# Reshaping the interface of a 65-residue minibinder

## The starting design and its site

The target is a probable serine/threonine-protein kinase from the bacterium *Blastopirellula marina*, or possibly one domain of it.

Target sequence: MLAATELTISASSGGSAAAPPTTVAGGGSGGPQTIEDKLKKKISLAFPQNSLDFAMRDFGDEVGVPVKLVGGDLQLDGITQNQQIRQFNMMDKPAEEVLIALLMKANPITTVKSPDEADQKLVYVIGPDPEKPDGDKVILITTRAVSTKKGIPLPTPFQLKK

Starting binder sequence: QDIYFLPSKLEEDEDGNIWLVDTFYIKDKYGQYNRYKLYILDKDGKYYRYLEYYKDGKYIVEELN

A model of the two together, with the target as the first chain:
């Protein structure tokens, strides 16, 4: 008669060296958080001057989310990745608030006071990378005009007030 | 040469270790501010130091001796 005694062997993690809590090389894919959840995280970003592409690169790394500038969309409104952001300083703020401020500072119309104004041309949306349409969602830097034409819903802060 | 420091922060890794993280920017000769992050941990008598910076089109993380 078979007497079944099963010895359970616990697997242990093999890592012996500490690794820093960086979001580099994968953009924080180690957590269960959505991009929307990550945009609620408090971050700090401050610099005297950088281009839009440098600012978005550093923002994305700070949040742990890939950020893509949709150059073709931006070009239709005369916006380039070299658009300058000056005197930026936001400390311990929700990441979405930082992102909105970056987009308003880079906006070609500088008199905009709120992201819900029609003259705020630069926006973000969350969607698949155009180069990887079946891949994970990313933050796309695009325009109100293109998003509206394609029927892509805007985040609440960018929705036009009536 | 302009160097711009952010306040130091504490960040937790996946194993629960608490790292000191210093973020700073250094202006290059072309006028762009390049971001650096220094990660420091003292654990079990060993001192871990890593520098995160942009190189060759991507951010990399390099252990310091």

The binder is a small protein built largely from six strands. Its Trp19, Tyr39 and Tyr50 lie against the target's loop around Pro20 and Pro21, while Tyr4, Tyr25 and Tyr33 cover the target's strand residue Ala46 and the adjoining Pro48. Between these patches, the binder's Arg35 and Lys37 face an acidic stretch of target helix containing Asp58, Asp61 and Glu62. Nothing here has been measured in a laboratory: a structure prediction model supplies the poses, and its own rating of the interface decides every outcome. Each round makes two changes to the best design so far, called the reference.

## The second strand and the centre of the sheet

The first round combines E11Q and D13S, both on strand 2 of the binder. In the reference, Glu11 only grazes the target's Pro21, and Asp13 packs against that same proline. The pair brings a predicted loss, so the starting design remains the reference. The model does not place this variant confidently, so its new contacts cannot be read. Both changes remove a negative charge, but the contacts do not show why that should matter here.

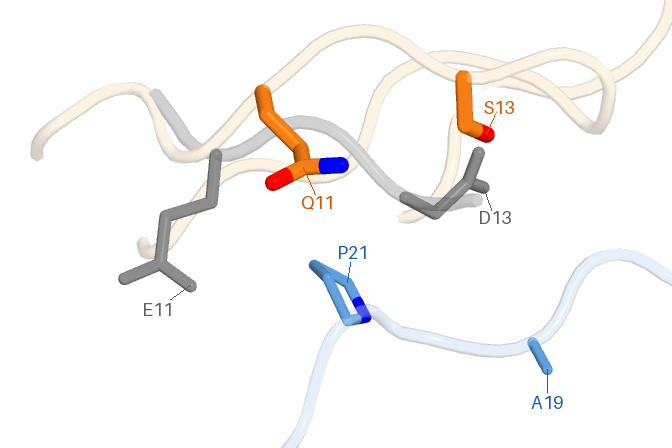
The E11Q and D13S changes near target residues Ala19 and Pro21, with the old side chains gray, the new ones orange and the target's residues blue. The close-ups each come from a single predicted structure, whose polar contacts are dashed; the text counts only contacts that most of the models share.

The second round pairs R35Y on strand 4 with Y50R on strand 5. Arg35 forms salt bridges with the target's Asp61 and Glu62 and hydrogen-bonds to the backbone of Asp58; Tyr50 packs on Pro20 and hydrogen-bonds to the backbone of Ala18. The double variant is predicted to bind far more weakly, and the reference stands. No reliable pose emerges. One likely reason is that R35Y takes a positive charge away from an acidic surface, though Y50R may contribute just as much.

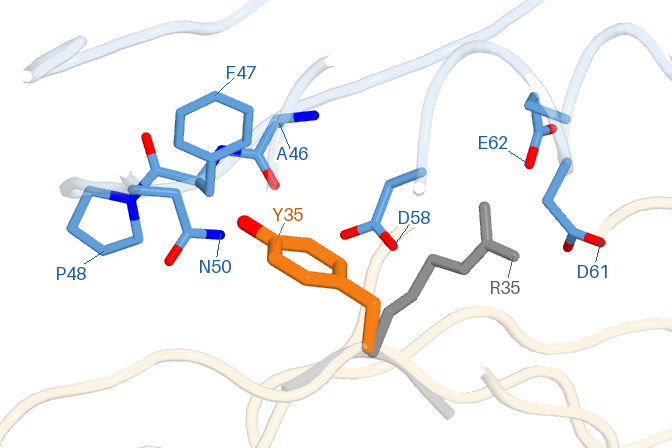
The R35Y change among target residues including Pro48, Asp58, Asp61 and Glu62.

The third round stays on strand 4 with Y33F and K37D. Tyr33 packs on the target's Pro48 while its backbone hydrogen-bonds to Asn50, and Lys37 makes a salt bridge with Glu62. Together the changes produce a predicted loss, and the reference is kept. The new contacts are again too uncertain to describe. K37D plausibly hurts by setting a negative charge before an acidic helix, whereas Y33F removes only a hydroxyl; the round does not separate the two.

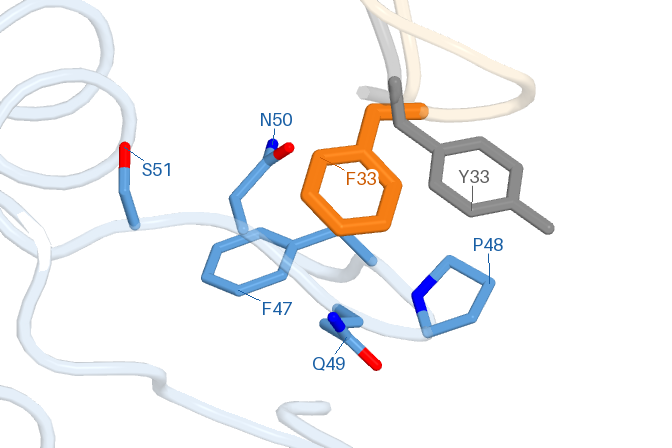
The Y33F change beside target residues Phe47, Pro48, Gln49, Asn50 and Ser51.

## The first strand, the acidic helix and the N-terminal loops

The fourth round joins Y4F on strand 1 to D13S on strand 2. Tyr4 packs on the target's Ala46, and Asp13 on Pro21. The prediction hardly moves, so the reference does not change. Phe4 still covers Ala46 and adds Pro48; Ser13 remains against Pro21, where Glu11 now packs too. The likely reason is that phenylalanine keeps the aromatic ring that this apolar surface meets.

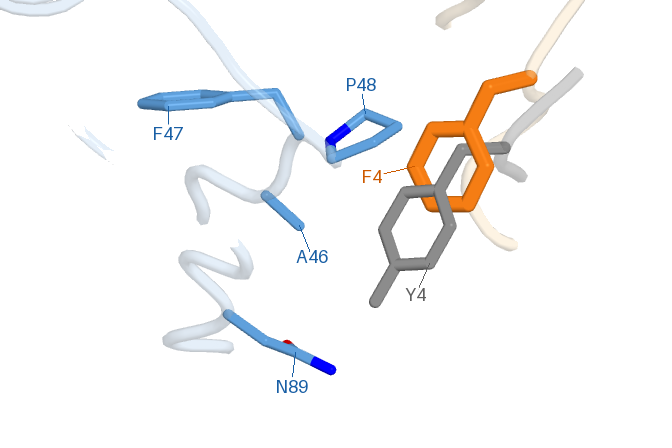
The Y4F change near target residues Ala46, Phe47, Pro48 and Asn89.

The fifth round brings Y33W on strand 4 together with E52K on strand 5. Tyr33 packs on Pro48 with its backbone hydrogen-bonded to Asn50. Glu52 hydrogen-bonds to the target's Thr22 and packs on Val24, but it also sits close to Asp61, a residue of the same charge. This variant is predicted to bind far more tightly, and it becomes the new reference. Trp33 spreads over Pro48 and Gln49 and keeps the backbone hydrogen bond, while Lys52 forms a salt bridge with Asp61 and hydrogen-bonds to the backbone of Thr22. Replacing a repulsion with an attraction probably helps, as may the larger ring, but their shares cannot be divided.

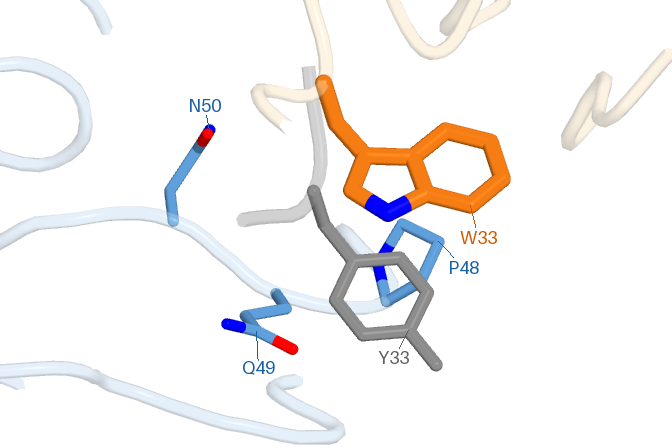
The Y33W change against target residues Pro48, Gln49 and Asn50.

In the sixth round the changes are Y54W on strand 5 and I60Y on strand 6. Tyr54 packs on the target's Arg57; Ile60 has no lasting contact with the target. The result is a further predicted gain, and both changes pass into the reference. Trp54 keeps Arg57 and reaches Ala3, whereas Tyr60 still finds no steady partner in this pose. Elsewhere, the binder's Lys9 gains a salt bridge with Glu62 and Lys37 one with Asp61, while Tyr25 exchanges its contacts with Ala46 for a hydrogen bond to Asp58. The wider tryptophan surface may account for part of the gain.

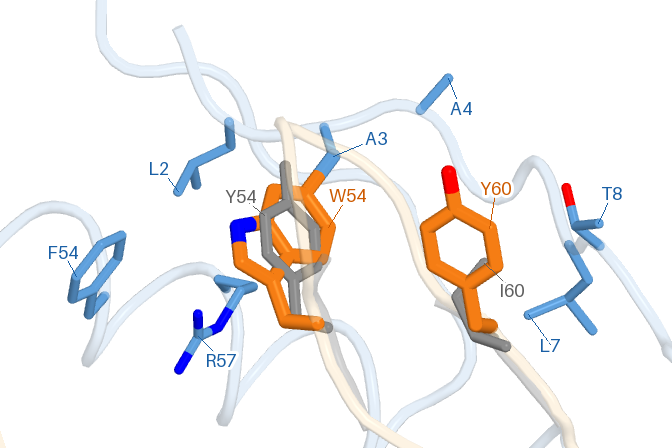
The Y54W and I60Y changes near target residues including Ala3, Leu7, Phe54 and Arg57.

The seventh round tries Y4F again, now with V61Y on strand 6. Tyr4 by this point packs on Ala46, Phe47 and Pro48, and Val61 packs on Thr22. The pair is predicted to bind more tightly and becomes the reference. Phe4 keeps all three of its neighbours, while Tyr61 leaves Thr22 for Pro20 as the binder settles slightly differently. An aromatic ring against a proline is a plausible source of the improvement, although Y4F arrives in the same step and cannot be ruled out.

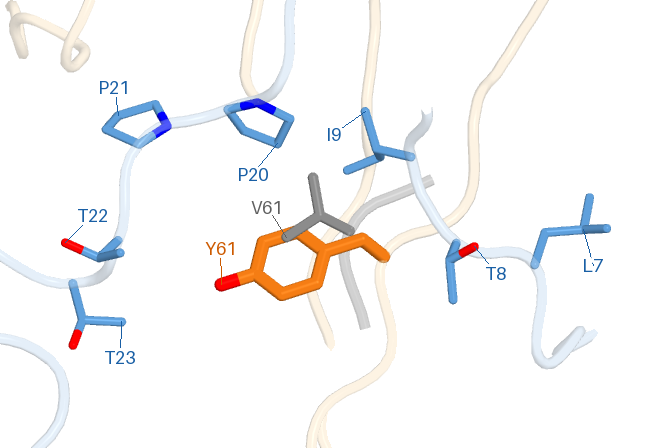
The V61Y change among target residues including Leu7, Ile9, Pro20, Pro21 and Thr22.

## Strand 4 facing the acidic helix

The eighth round applies K37R and Y50R. In the reference, Lys37 bridges both Asp61 and Glu62, and Tyr50 holds Pro20 and the backbone of Ala18. A large predicted loss follows, and the reference is retained. Arg37 keeps only Glu62, and Arg50 still lies on Pro20 but gives up the hydrogen bond to Ala18. The pose also moves, costing Trp19 its contact with Ala19 and Tyr25 its contact with Pro48. A charged side chain is probably a poor substitute for an aromatic one beside that proline, which agrees with the second round.

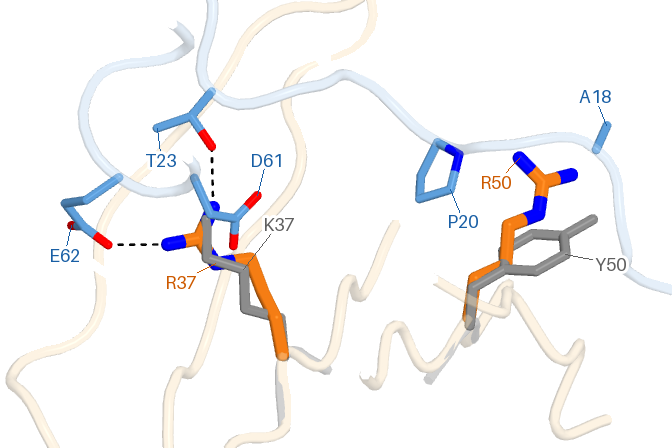
The K37R and Y50R changes near target residues Ala18, Pro20, Thr23, Asp61 and Glu62.

The ninth round returns position 4 to tyrosine with F4Y and repeats K37R. Phe4 packs on Ala46, Phe47 and Pro48; Lys37 bridges Asp61 and Glu62. The variant is predicted to bind far more weakly, leaving the reference in place. Yet Tyr4 touches the same three residues and Arg37 makes the same two salt bridges. The only listed loss is Arg35's packing on Glu62 as the pose shifts, so the contacts do not explain so large a drop.

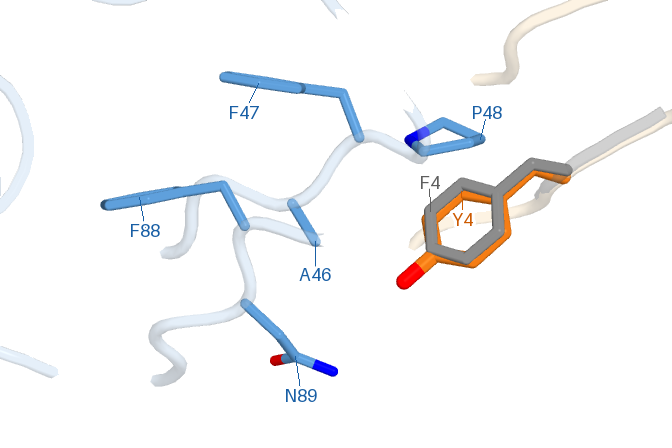
The F4Y change beside target residues Ala46, Phe47, Pro48, Phe88 and Asn89.

The tenth round sets K37H beside L41M, also on strand 4. Lys37 has its two salt bridges, while Leu41 merely brushes the target's Ala18. A predicted loss results, and the reference holds. His37 offers one hydrogen bond to Asp61 in place of the two bridges, and Met41 touches Ala18 as lightly as leucine did. Histidine carries a full positive charge less reliably than lysine, which may weaken its hold on the acidic helix.

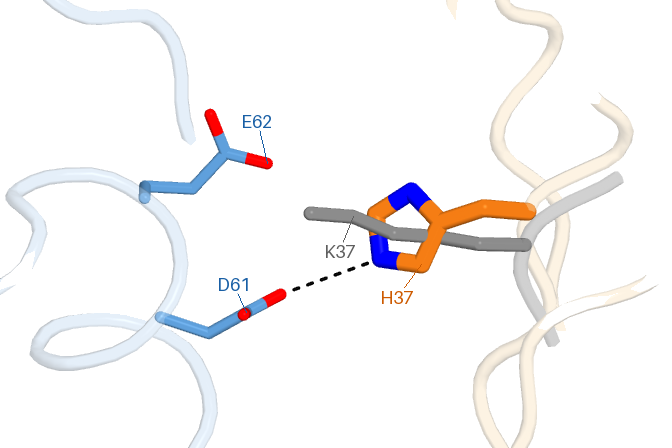
The K37H change facing target residues Asp61 and Glu62.

In the eleventh round, K37R comes with Y59L on strand 6. Tyr59 packs on the target's Arg57 and Asp61, next to the salt bridges of Lys37. The outcome is a severe predicted loss, and nothing is carried forward. Leu59 abandons both residues; it packs on Leu7 instead, and its backbone hydrogen-bonds to Thr5. Arg37 keeps Glu62 but not Asp61. Leucine lacks the aromatic ring that covers Arg57, a likely part of the cost, although K37R is present as well.

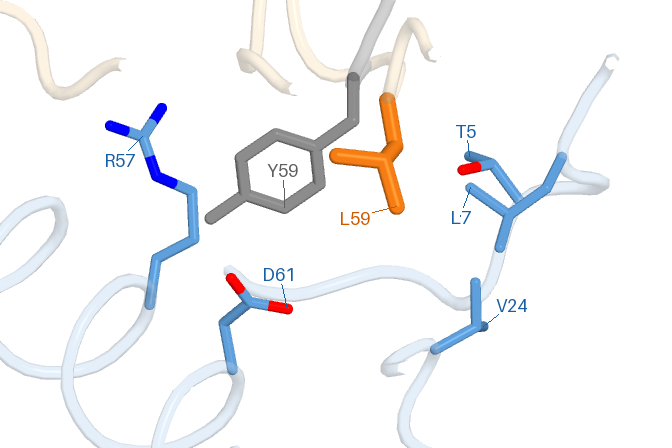
The Y59L change near target residues Thr5, Leu7, Val24, Arg57 and Asp61.

## The last strand and the Pro48 face

The twelfth round changes two strand 6 residues, K58V and Y60D. In the reference, Lys58 makes a salt bridge with the target's Glu6, and Tyr60 now packs on Thr5 and Glu6. The pair is predicted to bind far more weakly, so the reference survives. Neither Val58 nor Asp60 keeps a steady contact, and the shifted pose also loses the bridge between Lys9 and Glu62. Valine cannot pair with Glu6, and aspartate would bring a like charge towards it, so both changes plausibly harm this corner.

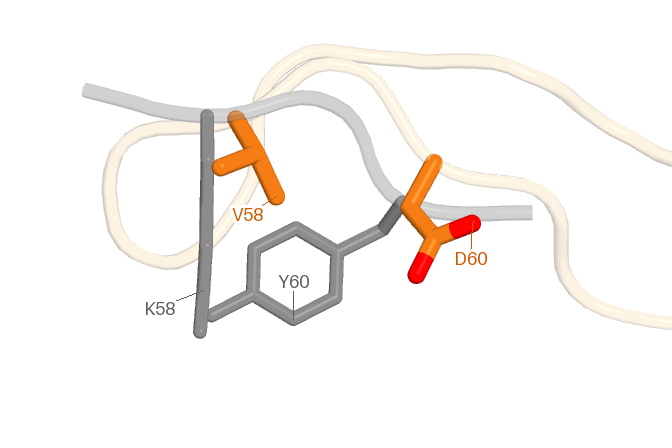
The K58V and Y60D changes, with no target residue close enough to be drawn.

The thirteenth round combines Y25R on strand 3 with L41I on strand 4. Tyr25 packs on Phe47 and Pro48 and hydrogen-bonds to Asp58; Leu41 grazes Ala18. The prediction is a loss, and the reference is unchanged. Arg25 does gain a salt bridge with Asp58 and stays near Ala46 and Phe47, but it no longer covers Pro48. In the new pose, Lys9 and Lys37 each lose a salt bridge. The added charge apparently does not repay what is given up, though L41I cannot be fully excluded.

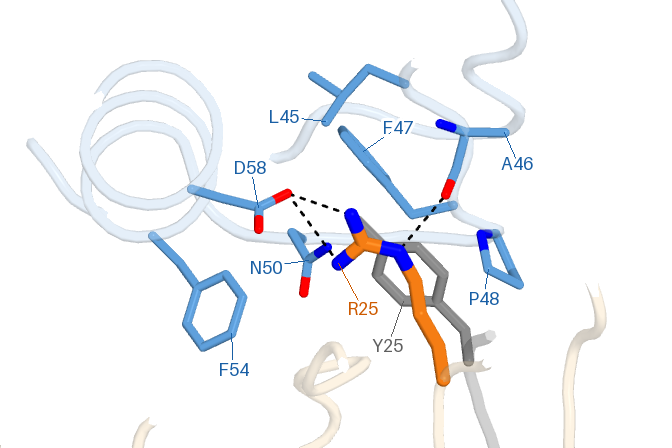
The Y25R change among target residues including Ala46, Phe47, Pro48 and Asp58.

The fourteenth round repeats Y60D, this time with L10Y on strand 2. Leu10 has no steady target contact, and Tyr60 packs on Thr5 and Glu6. Another large predicted loss leaves the reference as it was. Tyr10 remains without a partner, Asp60 lets go of the target, and Lys37 loses its bridge to Asp61. Since Y60D brings a negative charge near Glu6 in both of its rounds, it is the likelier culprit, but no round tests it alone.

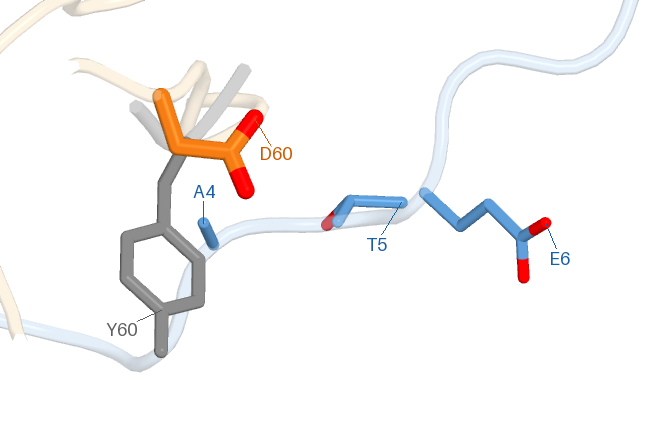
The Y60D change near target residues Ala4, Thr5 and Glu6.

## Strand 5 and the outer strands

The fifteenth round makes Y50F and K52R on strand 5. Tyr50 packs on Pro20 and hydrogen-bonds to the backbone of Ala18; Lys52 forms a salt bridge with Asp61. The two together leave the prediction essentially level, and the reference is not replaced. Phe50 loses the hydrogen bond but packs on Ala19 as well as Pro20, and Arg52 keeps the bridge. Aromaticity at one position and positive charge at the other are both preserved, which probably explains the small effect.

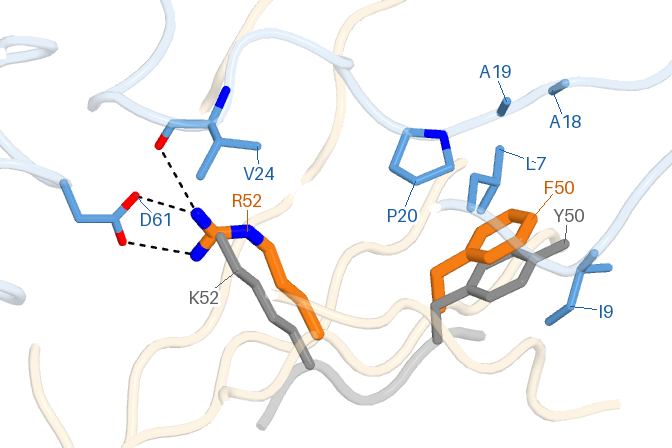
The Y50F and K52R changes near target residues including Ala18, Ala19, Pro20 and Asp61.

The sixteenth round pairs L51W on strand 5 with Y61M on strand 6. Leu51 does not touch the target steadily, and Tyr61 packs on Pro20. The variant is predicted to bind more weakly, and the reference stays. Trp51 is still out of contact, yet Met61 packs on Leu7, Ile9 and Pro20 and gains backbone hydrogen bonds with Thr8 and Ser10. More contacts accompany a poorer prediction, and the listed interactions do not say why.

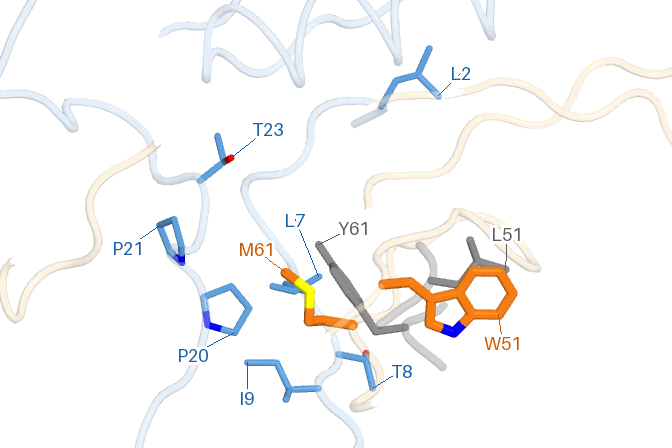
The L51W and Y61M changes among target residues including Leu7, Thr8, Ile9 and Pro20.

The seventeenth round tests F4V with K9R on strand 2. Phe4 packs on Ala46, Phe47 and Pro48, and Lys9 makes a salt bridge with Glu62. A heavy predicted loss follows, and the reference stands. Val4 holds only Pro48, while Arg9 turns from Glu62 to Ser44 and Asp92. Tyr25 also loses Pro48 and Asp58, and Lys37 loses Asp61. Valine's smaller, non-aromatic side chain likely leaves part of the apolar patch uncovered, but K9R may share the blame.

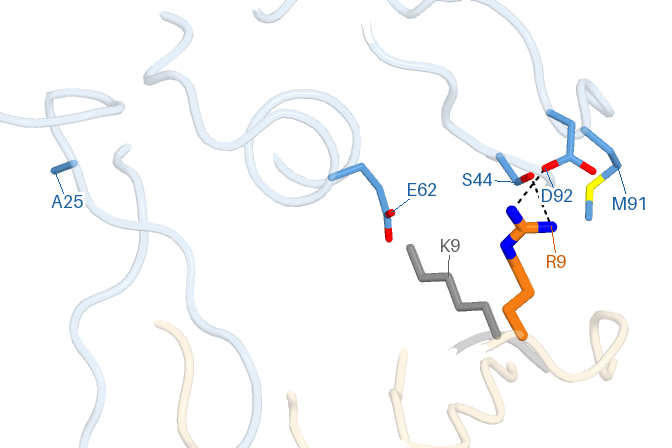
The K9R change near target residues Ala25, Ser44, Glu62, Met91 and Asp92.

## The final design

The best design is the reference set in the seventh round. It carries Y4F, Y33W, E52K, Y54W, I60Y and V61Y, and is predicted to bind far more tightly than the starting design.

Final binder sequence: QDIFFLPSKLEEDEDGNIWLVDTFYIKDKYGQWNRYKLYILDKDGKYYRYLKYWKDGKYYYEELN

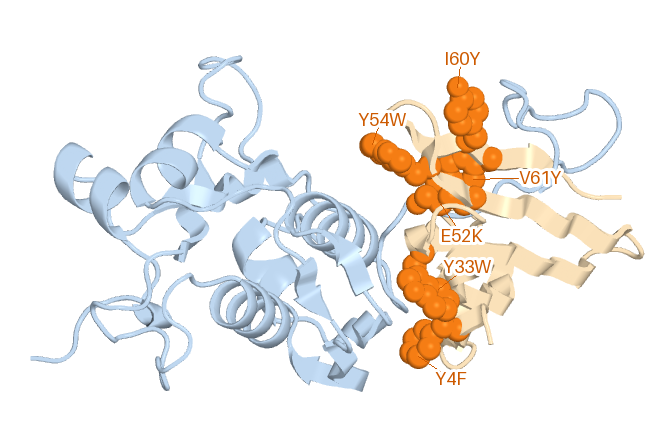
The whole final complex, with the target pale blue, the binder pale orange and the side chains that differ from the start shown as orange spheres.

## What this target wants from a binder

The predictions favor two kinds of surface working side by side. Facing Asp58, Asp61 and Glu62, the binder needs positive charge, supplied by Lys9, Arg35, Lys37 and Lys52. Position 52 seems to accept lysine or arginine. Position 37 is less forgiving: aspartate, histidine and arginine all accompany losses, though always beside another change, and charge alone does not explain the arginine results.

Around this acidic centre, the predictions favor aromatic side chains. Phe4, Tyr25 and Trp33 cover the surface from Ala46 to Pro48; Tyr50 and Tyr61 meet Pro20; Trp54 and Tyr59 lie on Arg57. At position 50 the ring appears to matter more than the hydroxyl, since phenylalanine is tolerated and arginine twice coincides with a large loss. At position 4, phenylalanine looks safe and valine doubtful, while the tyrosine result remains unexplained.

Near Glu6, Lys58 and Tyr60 are worth keeping, and aspartate at position 60 is best avoided. Because every round joins two changes, these preferences are strongest where separate rounds agree, and all of them remain predictions until binding is measured.